# A minibinder against a CENP-V/GFA domain, one mutant at a time

The target was a CENP-V/GFA domain-containing protein from Oomycota, and the binder was an 82-residue minibinder. Every structure and every verdict below was computed; nothing was measured at the bench.

Target sequence: MDKTVVSHSGACHCKRVKFEFDAEGDLVAFDCNCSICAMKRNIHTIVPKTAFRLLEGEDVLTTYTFNTHIAKHKFCSVCGVATRFIARINPEAVGITIACIAPGTLNNVVVQTYDGRNLLSTVS

Starting design: QSKARSFSFESDEAAFDALTSAMLMIQIMRQEGVSVQEITDDMIRRYLRKPEYRRIFREDLGMTEEEALEFVRAIVEKERRQ

Predicted structure:
Amino acid sequence: MDKTVVSHSGACHCKRVKFEFDAEGDLVAFDCNCSICAMKRNIHTIVPKTAFRLLEGEDVLTTYTFNTHIAKHKFCSVCGVATRFIARINPEAVGITIACIAPGTLNNVVVQTYDGRNLLSTVS
Amino acid sequence: QSKARSFSFESDEAAFDALTSAMLMIQIMRQEGVSVQEITDDMIRRYLRKPEYRRIFREDLGMTEEEALEFVRAIVEKERRQ
Repeated sequence: MDKTVVSHSGACHCKRVKFEFDAEGDLVAFDCNCSICAMKRNIHTIVPKTAFRLLEGEDVLTTYTFNTHIAKHKFCSVCGVATRFIARINPEAVGITIACIAPGTLNNVVVQTYDGRNLLSTVS
Repeated sequence: QSKARSFSFESDEAAFDALTSAMLMIQIMRQEGVSVQEITDDMIRRYLRKPEYRRIFREDLGMTEEEALEFVRAIVEKERRQ
């Protein structure tokens, strides 16, 4: 019922990386089975870049990319927590790791699972 | 007799690119005050015709406007069932 956009806050485990982003209190998050996401157990919600603000910790953020043109994953070099990614072909898309979001502004998080190359398919 | 509906992509990267782009489109609509229940095909088409979405879906991913519409609509419908 509530469409109100709020400012969520979040951090890595050691709190050196701190950020904010604007979204509803009801979040839709996505669990994809690509190897990096599965290994990190990262589940993300997507927001536009203009809704995201890094507040602290740029100096400890490391960018991981692998292979060719895969998303840029940002993680804290001190505690190892990956706080967000930036999409490969759409740099306006920022994926926020939901486990890093402070709970005070969260009303509900719905997690949707996606199966690799056959998105939204029903397998017979 | 059963039919599987699928959106097959050439790579995990292409699938992820399509998914994140669709999710961003839907989130932008939400932030403009449009709930997922209110999203129509015409709204999706308007976004798909913007230069950035034409580049992503048609040029980079090789999807026609109608294929991209079906893909985004499927994600909208999945979110509505929540």

The starting design laid its first helix along the target. M23 and L24 of the binder sat over a nonpolar patch formed by the target's F30, I46, P48 and A93, with T20 and F16 reaching the target's F85. Nearer the start of that helix, L19 covered the target's Y114 and L119, while D12 and D17 made salt bridges with the target's R117 and R88. At the helix's far end, R30 lay against the target's E24, and Q31 hydrogen-bonded to the backbone of D22. The binder's third helix placed I56 on the target's I89 and N90. Its fourth set F71 on L119, K78 beside Q112 and Y114, and E79 on V28. Each mutant was compared with the incumbent, the best design so far.

## 1. S21→E + Q27→R

This mutant was inferior by the score, so the incumbent stayed. Both swaps were on the binder's first helix. S21 had only grazed the target's N90; E21 packed there and formed a hydrogen bond. Q27 had lightly touched the target's A23, I46, V47 and P48, and R27 made equally light contact with V28, I46 and P48. A likely reason is that arginine's charge was poorly suited to this largely nonpolar patch, though the swaps were not tested apart.

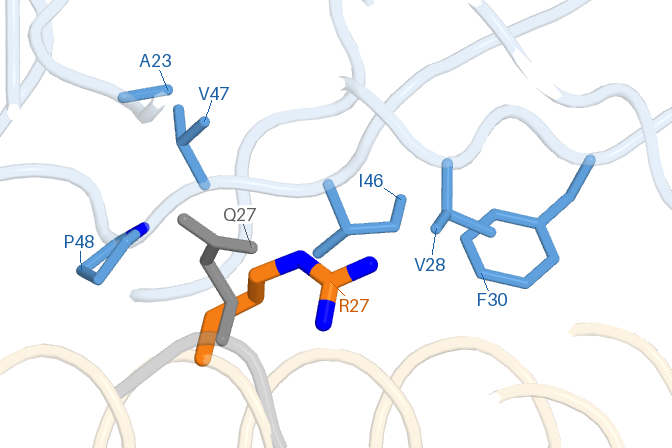
Close-up of Q27→R, with the old side chain in gray, the new one in orange and the target's A23, V28, F30, I46, V47 and P48 in blue. Here and below, any dashes link polar atoms that lie close in one sampled model; a bond that most other predictions lack is treated as absent in the text.

## 2. D17→A + D60→N

Predicted affinity was essentially unchanged, and the incumbent was kept. On the first helix, D17 had packed on the target's R88 and I89 and formed a salt bridge with R88; A17 kept only I89. On the third helix, N60 settled against I89, which D60 had merely brushed. Elsewhere, the binder's F7 gained a backbone hydrogen bond with the target's L119, F16 reached A71, and Q31 lost P48. The R88 salt bridge may have contributed little overall.

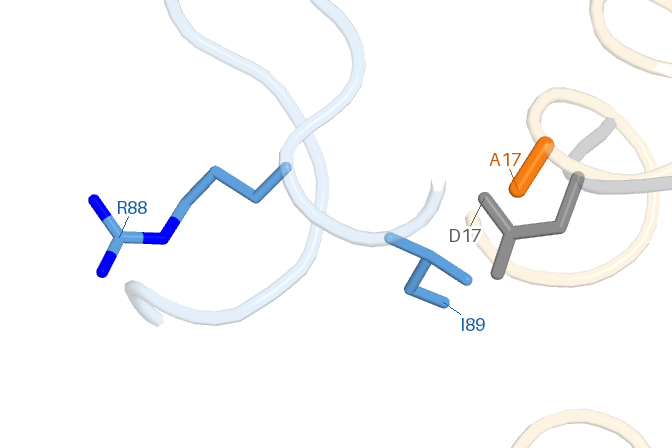
Close-up of D17→A beside the target's R88 and I89.

## 3. R30→S + I56→M

The pair was predicted to weaken binding and was not carried forward. At the end of the first helix, R30 had packed on the target's E24; S30 hydrogen-bonded to it instead. On the third helix, M56 covered the same I89 and N90 as I56. Farther away, the binder's S8 lost its hydrogen bond to the target's N118, and F9 and D12 lost their links to R117. Serine cannot offer acidic E24 a positive charge, which may explain part of the drop.

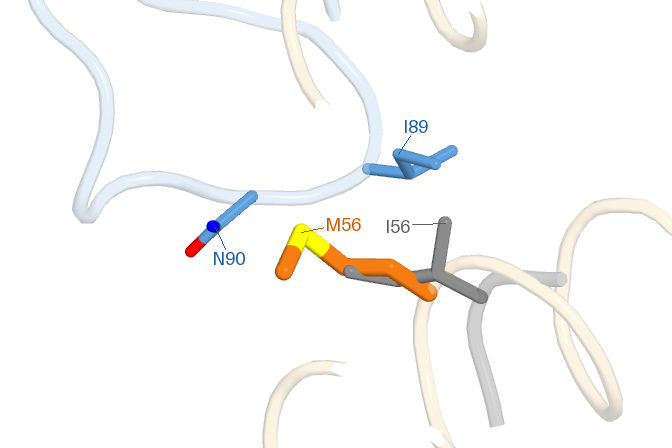
Close-up of I56→M against the target's I89 and N90.

## 4. E10→Q + F71→R

By the score this mutant was on a par with the incumbent, which remained in place. E10, in the loop before the first helix, had made slight contact with the target's R117, and Q10 made no lasting contact. On the fourth helix, F71 had packed on the target's L119, whereas R71 lay on L120. The hydrogen bonds from the binder's S8 to N118 and from F9's backbone to R117 disappeared. Arginine's long hydrocarbon portion may have covered a leucine well enough to stand in for the ring.

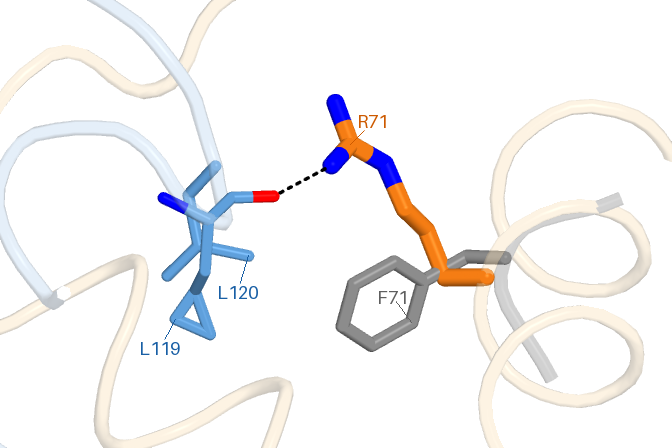
Close-up of F71→R near the target's L119 and L120.

## 5. L19→N + Q27→V

Predicted affinity decreased sharply, and the incumbent stood. L19, on the first helix, had packed on the target's Y114 and L119, while Q27 had lightly touched A23, I46, V47 and P48. The model could not place this mutant reliably, so its new contacts cannot be read. Swapping a greasy leucine for a polar asparagine beside Y114 and L119 is a plausible cause, but V27 came along with it and its share is unknown.

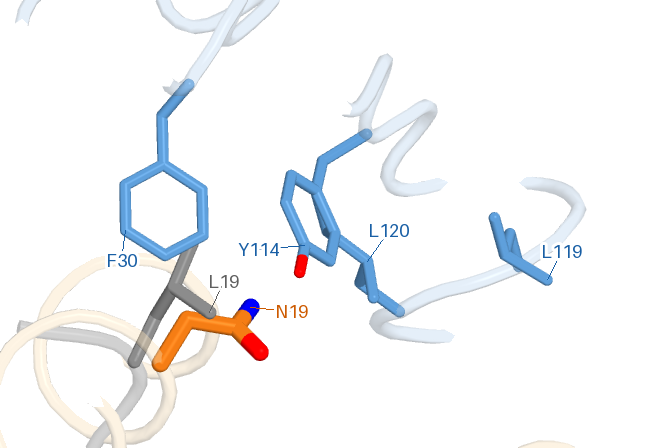
Close-up of L19→N, with the target's F30, Y114, L119 and L120.

## 6. D17→F + R30→F

This double swap was expected to reduce affinity, leaving the incumbent unchanged. F17 gave up the salt bridge with the target's R88 and packed on I70 and I89. F30 still lay on E24 and added K3. Elsewhere, the binder's S8 lost its hydrogen bond to N118, and E79 lost V28. As with S30, the arginine's positive charge was missing beside E24, which may have mattered more than the extra aromatic surface gained.

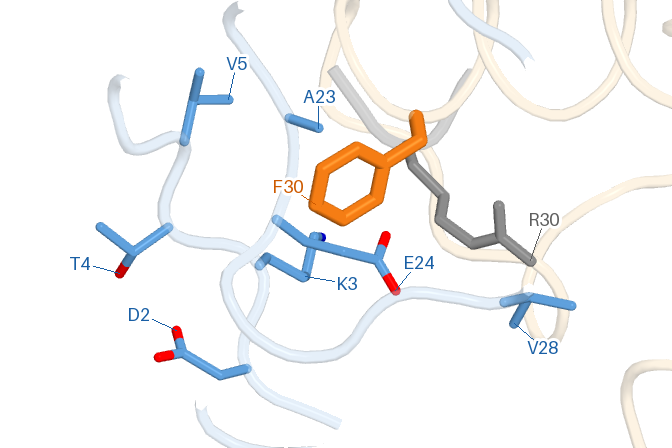
Close-up of R30→F among the target's D2, K3, T4, V5, A23, E24 and V28.

## 7. F9→Y + F16→H

The mutant scored below the incumbent and was set aside. F9, in the loop before the first helix, had packed on the target's L119 and shared a backbone hydrogen bond with R117; Y9 lost both and merely grazed S35. On the helix, H16 kept F16's contact with the target's F85 and added C32, C34 and C37. The binder's S8 and D12 also lost their bonds to N118 and R117. Tyrosine's added polarity may have suited the greasy L119 poorly, though H16 could have contributed.

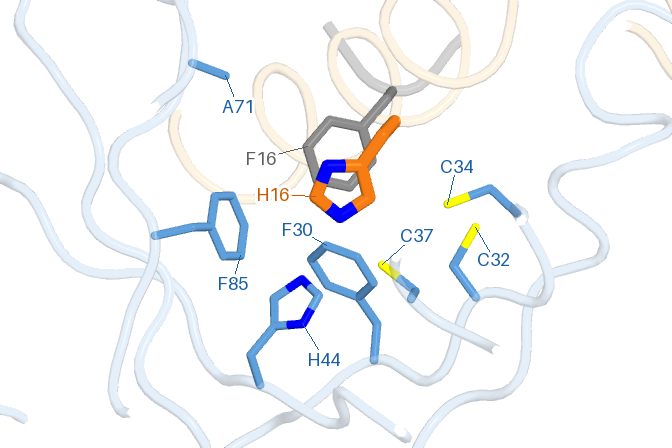
Close-up of F16→H with the target's F30, C32, C34, C37, H44, A71 and F85.

## 8. F16→H + Q27→R

Binding was again predicted to weaken, and neither swap was retained. H16 packed on the target's C32, C34, C37, H44 and F85, and also hydrogen-bonded to H44. R27 had only a passing contact with I46. The binder's A15 gained G116, while F9 lost its backbone hydrogen bond with R117. The richer contacts of H16 did not rescue the mutant; the charge of R27 near nonpolar I46 is one possible reason.

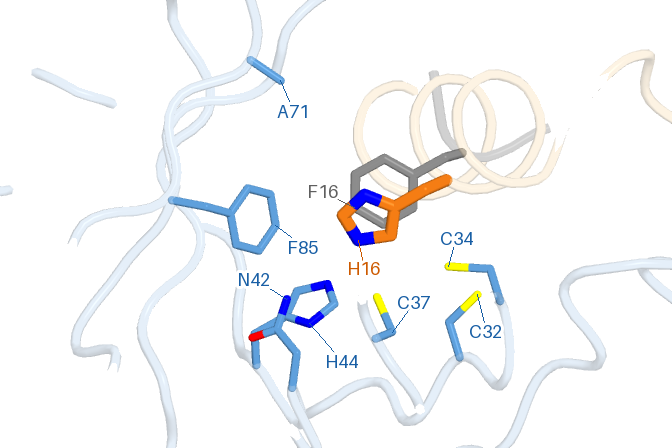
Close-up of F16→H with the target's C32, C34, C37, N42, H44, A71 and F85.

## 9. D12→E + E79→Q

This mutant was superior by the score and became the incumbent, so both swaps were carried forward. At the start of the first helix, D12 had formed a salt bridge with the target's R117. E12 left it, packed on C34 and hydrogen-bonded to S35, including its backbone. On the fourth helix, Q79 kept E79's packing on V28 and added Q112. F9's backbone bond with R117 and Q31's contact with P48 were lost. Uncharged glutamine may have suited V28 and Q112 better than glutamate, but the two swaps' shares cannot be separated.

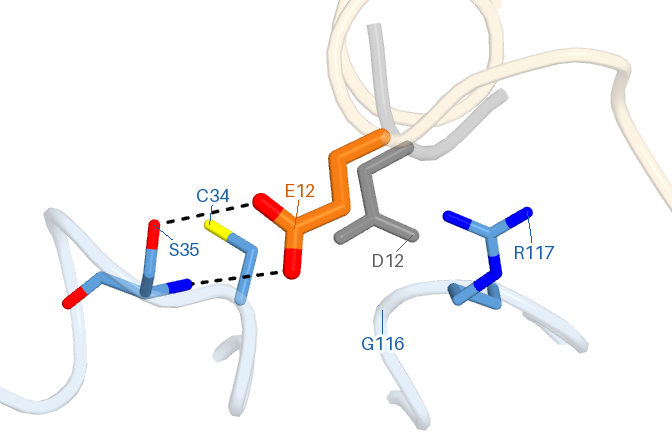
Close-up of D12→E with the target's C34, S35, G116 and R117.

## 10. M23→V + D60→L

The pair was expected to reduce affinity, and the incumbent held. In the middle of the first helix, M23 had spanned the target's F30 and I46, while V23 kept only I46. On the third helix, L60 packed on I89, just as D60 had. The binder's F16 gained H44, and T20 lost I46. Valine is smaller than methionine and probably left F30 less well covered.

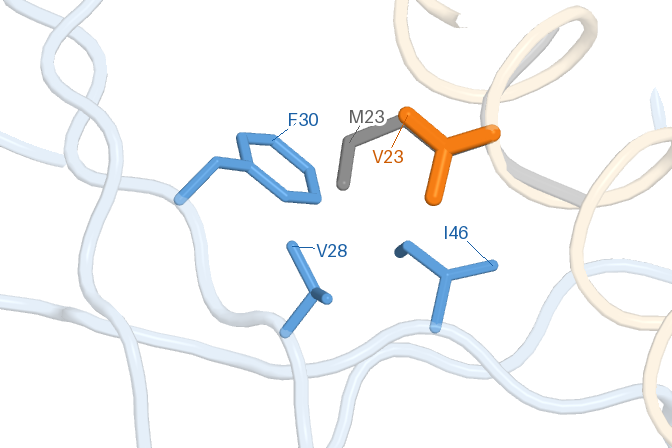
Close-up of M23→V with the target's V28, F30 and I46.

## 11. T20→V + Q31→L

Predicted affinity increased, and this mutant replaced the incumbent, with both swaps kept. On the first helix, V20 packed on the same target residues as T20, I46 and F85. At the helix's end, Q31 had hydrogen-bonded to the backbone of D22; L31 gave that up and packed on V5 and P48. The binder's I28 also gained P48, while Q79 lost Q112. Two polar side chains had become nonpolar on a greasy stretch of the target, a plausible reason for the gain.

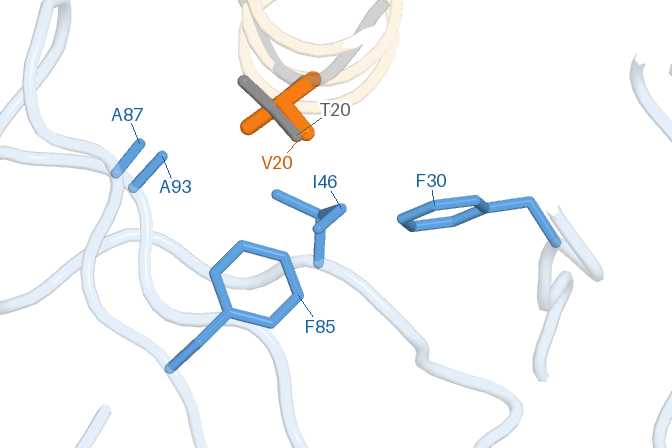
Close-up of T20→V with the target's F30, I46, F85, A87 and A93.

## 12. E12→L + Q27→M

The score barely distinguished this mutant from the incumbent, so nothing was carried forward. L12 gave up E12's contact with the target's C34 and its hydrogen bond to the backbone of S35, packing on G116 and R117 instead. Farther along the helix, M27 packed on V47, where Q27 had only grazed. The binder's R5 gained a backbone hydrogen bond with S121, F16 gained C34, and D17 regained its salt bridge with R88. New nonpolar contact may have offset the lost polar one.

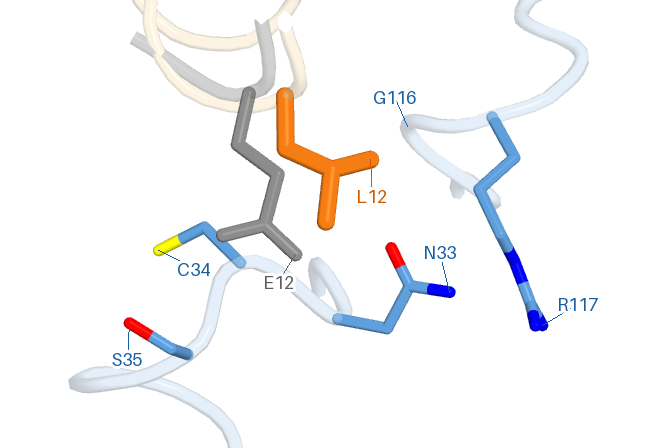
Close-up of E12→L with the target's N33, C34, S35, G116 and R117.

## 13. A15→F + F16→H

This double swap was predicted to strengthen binding and became the new incumbent. Both positions lie near the start of the first helix. A15 had packed on the target's R117 and L119; F15 reached C32, Y114, G116 and S121. F16 had packed on F30 and F85, and H16 kept F85 while exchanging F30 for C32. H16 had already appeared in two weaker mutants with other partners, so the large aromatic F15 is the likelier source of the gain, though it was never tested alone.

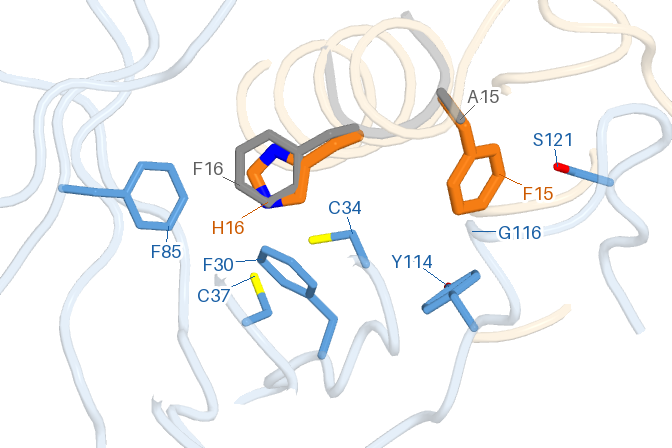
Close-up of F16→H and A15→F with the target's F30, C34, C37, F85, Y114, G116 and S121.

## 14. A4→P + D60→H

No meaningful change in affinity was predicted, and the incumbent was retained. Near the binder's start, P4 packed on the target's S124 just as A4 had. On the third helix, H60 likewise kept D60's place on I89. Elsewhere, the binder's R30 gained packing on E24, and L61 lost I89. With both edited positions keeping their contacts, a flat result is unsurprising.

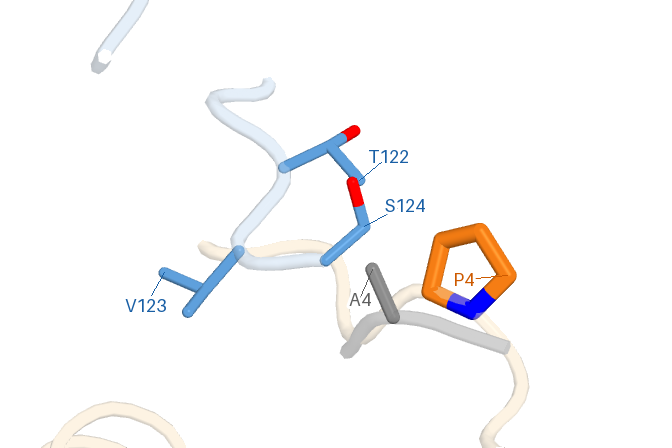
Close-up of A4→P with the target's T122, V123 and S124.

## 15. L24→F + K78→L

The mutant was inferior by the score and was not adopted. On the first helix, F24 kept all of L24's contacts with the target's I46, P48, E92 and A93, and added N90. On the fourth, L78 kept its backbone hydrogen bond to Q112 and its packing on Y114, but exchanged side-chain contact with Q112 for V123. The binder's R30 gained E24, while S21 lost its hydrogen bond to N90. The contacts do not clearly explain the drop; the bulk of phenylalanine may have been a poor fit.

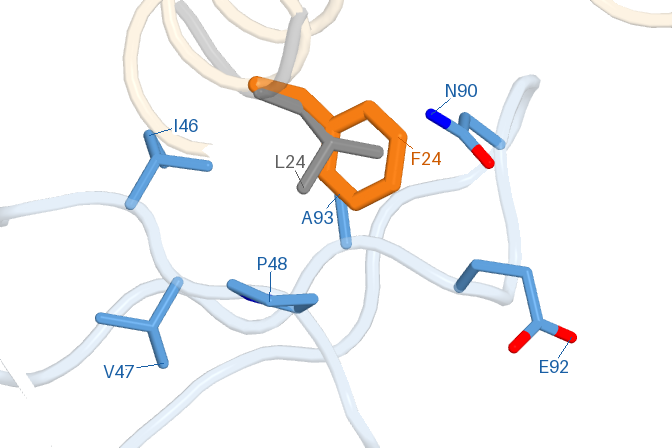
Close-up of L24→F with the target's I46, V47, P48, N90, E92 and A93.

## 16. M23→I + L24→F

This pair, too, was predicted to weaken binding, and the incumbent remained. I23 preserved M23's contacts with the target's F30 and I46. F24 kept those of L24 and added V47 and N90. Around them, however, the binder's V20 lost I46, S21 lost its hydrogen bond to N90, and L31 lost V5. The larger ring may have disturbed its neighbors, though I23 cannot be excluded as a cause.

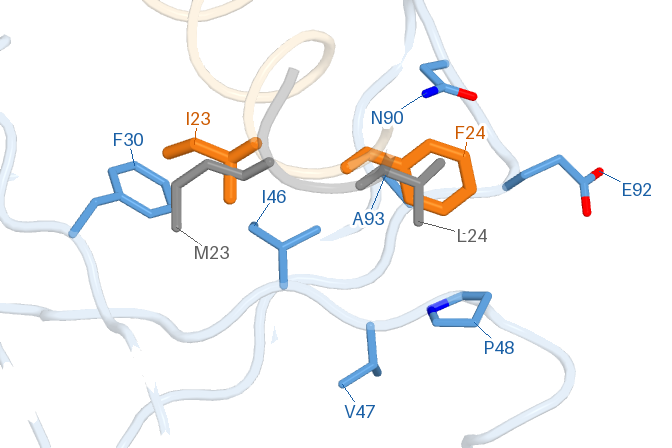
Close-up of L24→F and M23→I with the target's F30, I46, V47, P48, N90, E92 and A93.

## 17. R5→M + Q79→H

Predicted affinity stayed about level, and the incumbent was not replaced. In the binder's first strand, R5 had shared a backbone hydrogen bond with the target's V123; M5 held no steady contact. On the fourth helix, H79 kept Q79's packing on V28 and added a hydrogen bond to Q112, while K78 lost its own backbone bond to that residue. Hydrogen bonds gained and lost may roughly have balanced.

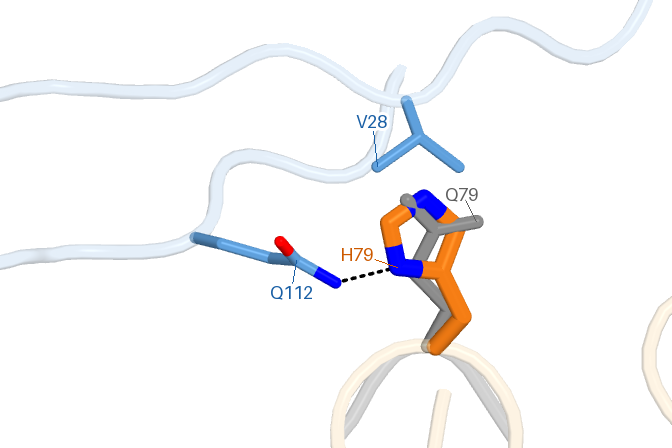
Close-up of Q79→H with the target's V28 and Q112.

## The final design

The best design overall was the mutant from trial 13, carrying D12→E, A15→F, F16→H, T20→V, Q31→L and E79→Q. Its predicted affinity was far better than the starting design's, and its interface was modelled with confidence. The binder's first strand ran along the target's S121 to V123 through backbone hydrogen bonds, and R30 formed a salt bridge with E24.

Final design: QSKARSFSFESEEAFHDALVSAMLMIQIMRLEGVSVQEITDDMIRRYLRKPEYRRIFREDLGMTEEEALEFVRAIVEKQRRQ

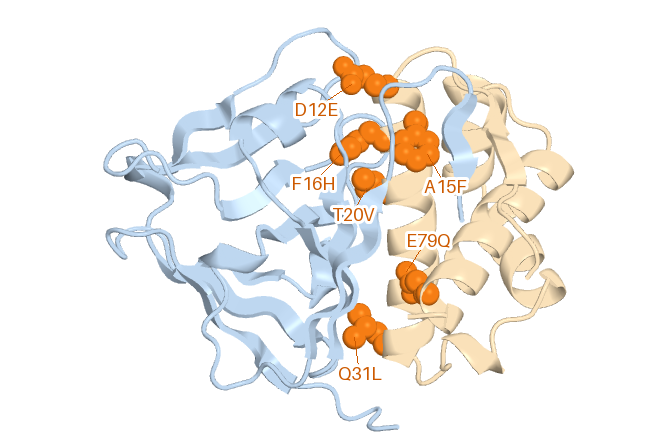
The whole final complex, with the target in pale blue, the binder in pale orange and the side chains that differ from the start as orange spheres.

## What this target wants from a binder

The predictions favor a first helix with a nonpolar face. Position 24 appears to want leucine: it covers the target's I46, P48 and A93, and both mutants with phenylalanine there fell short. Methionine at 23 is the safest choice over F30 and I46, since the valine and isoleucine mutants both did worse, though each carried another swap. Leucine at 19 looks important beside Y114, but the evidence is one paired trial. Valine at 20 and leucine at 31 arrived together in an improvement and suit the nonpolar surface around I46, F85, V5 and P48.

At position 15, a large aromatic is favored near Y114 and G116. Histidine at 16 is acceptable alongside it but did not help with other partners. Arginine at 30 should probably stay to meet E24's negative charge, as both replacements accompanied losses. Position 27 is best kept free of charge: arginine there was in two weaker mutants, while methionine was tolerated.

Other positions look more forgiving. Glutamate and leucine scored alike at 12, as did glutamine and histidine at 79, each with a companion swap. The salt bridge from D17 to R88 seems dispensable, and position 60 tolerated asparagine and histidine. Above all, the predictions advise against putting charge or excess bulk against the nonpolar patch around I46 and P48, and against counting contacts as proof of improvement: several mutants gained them and still scored worse.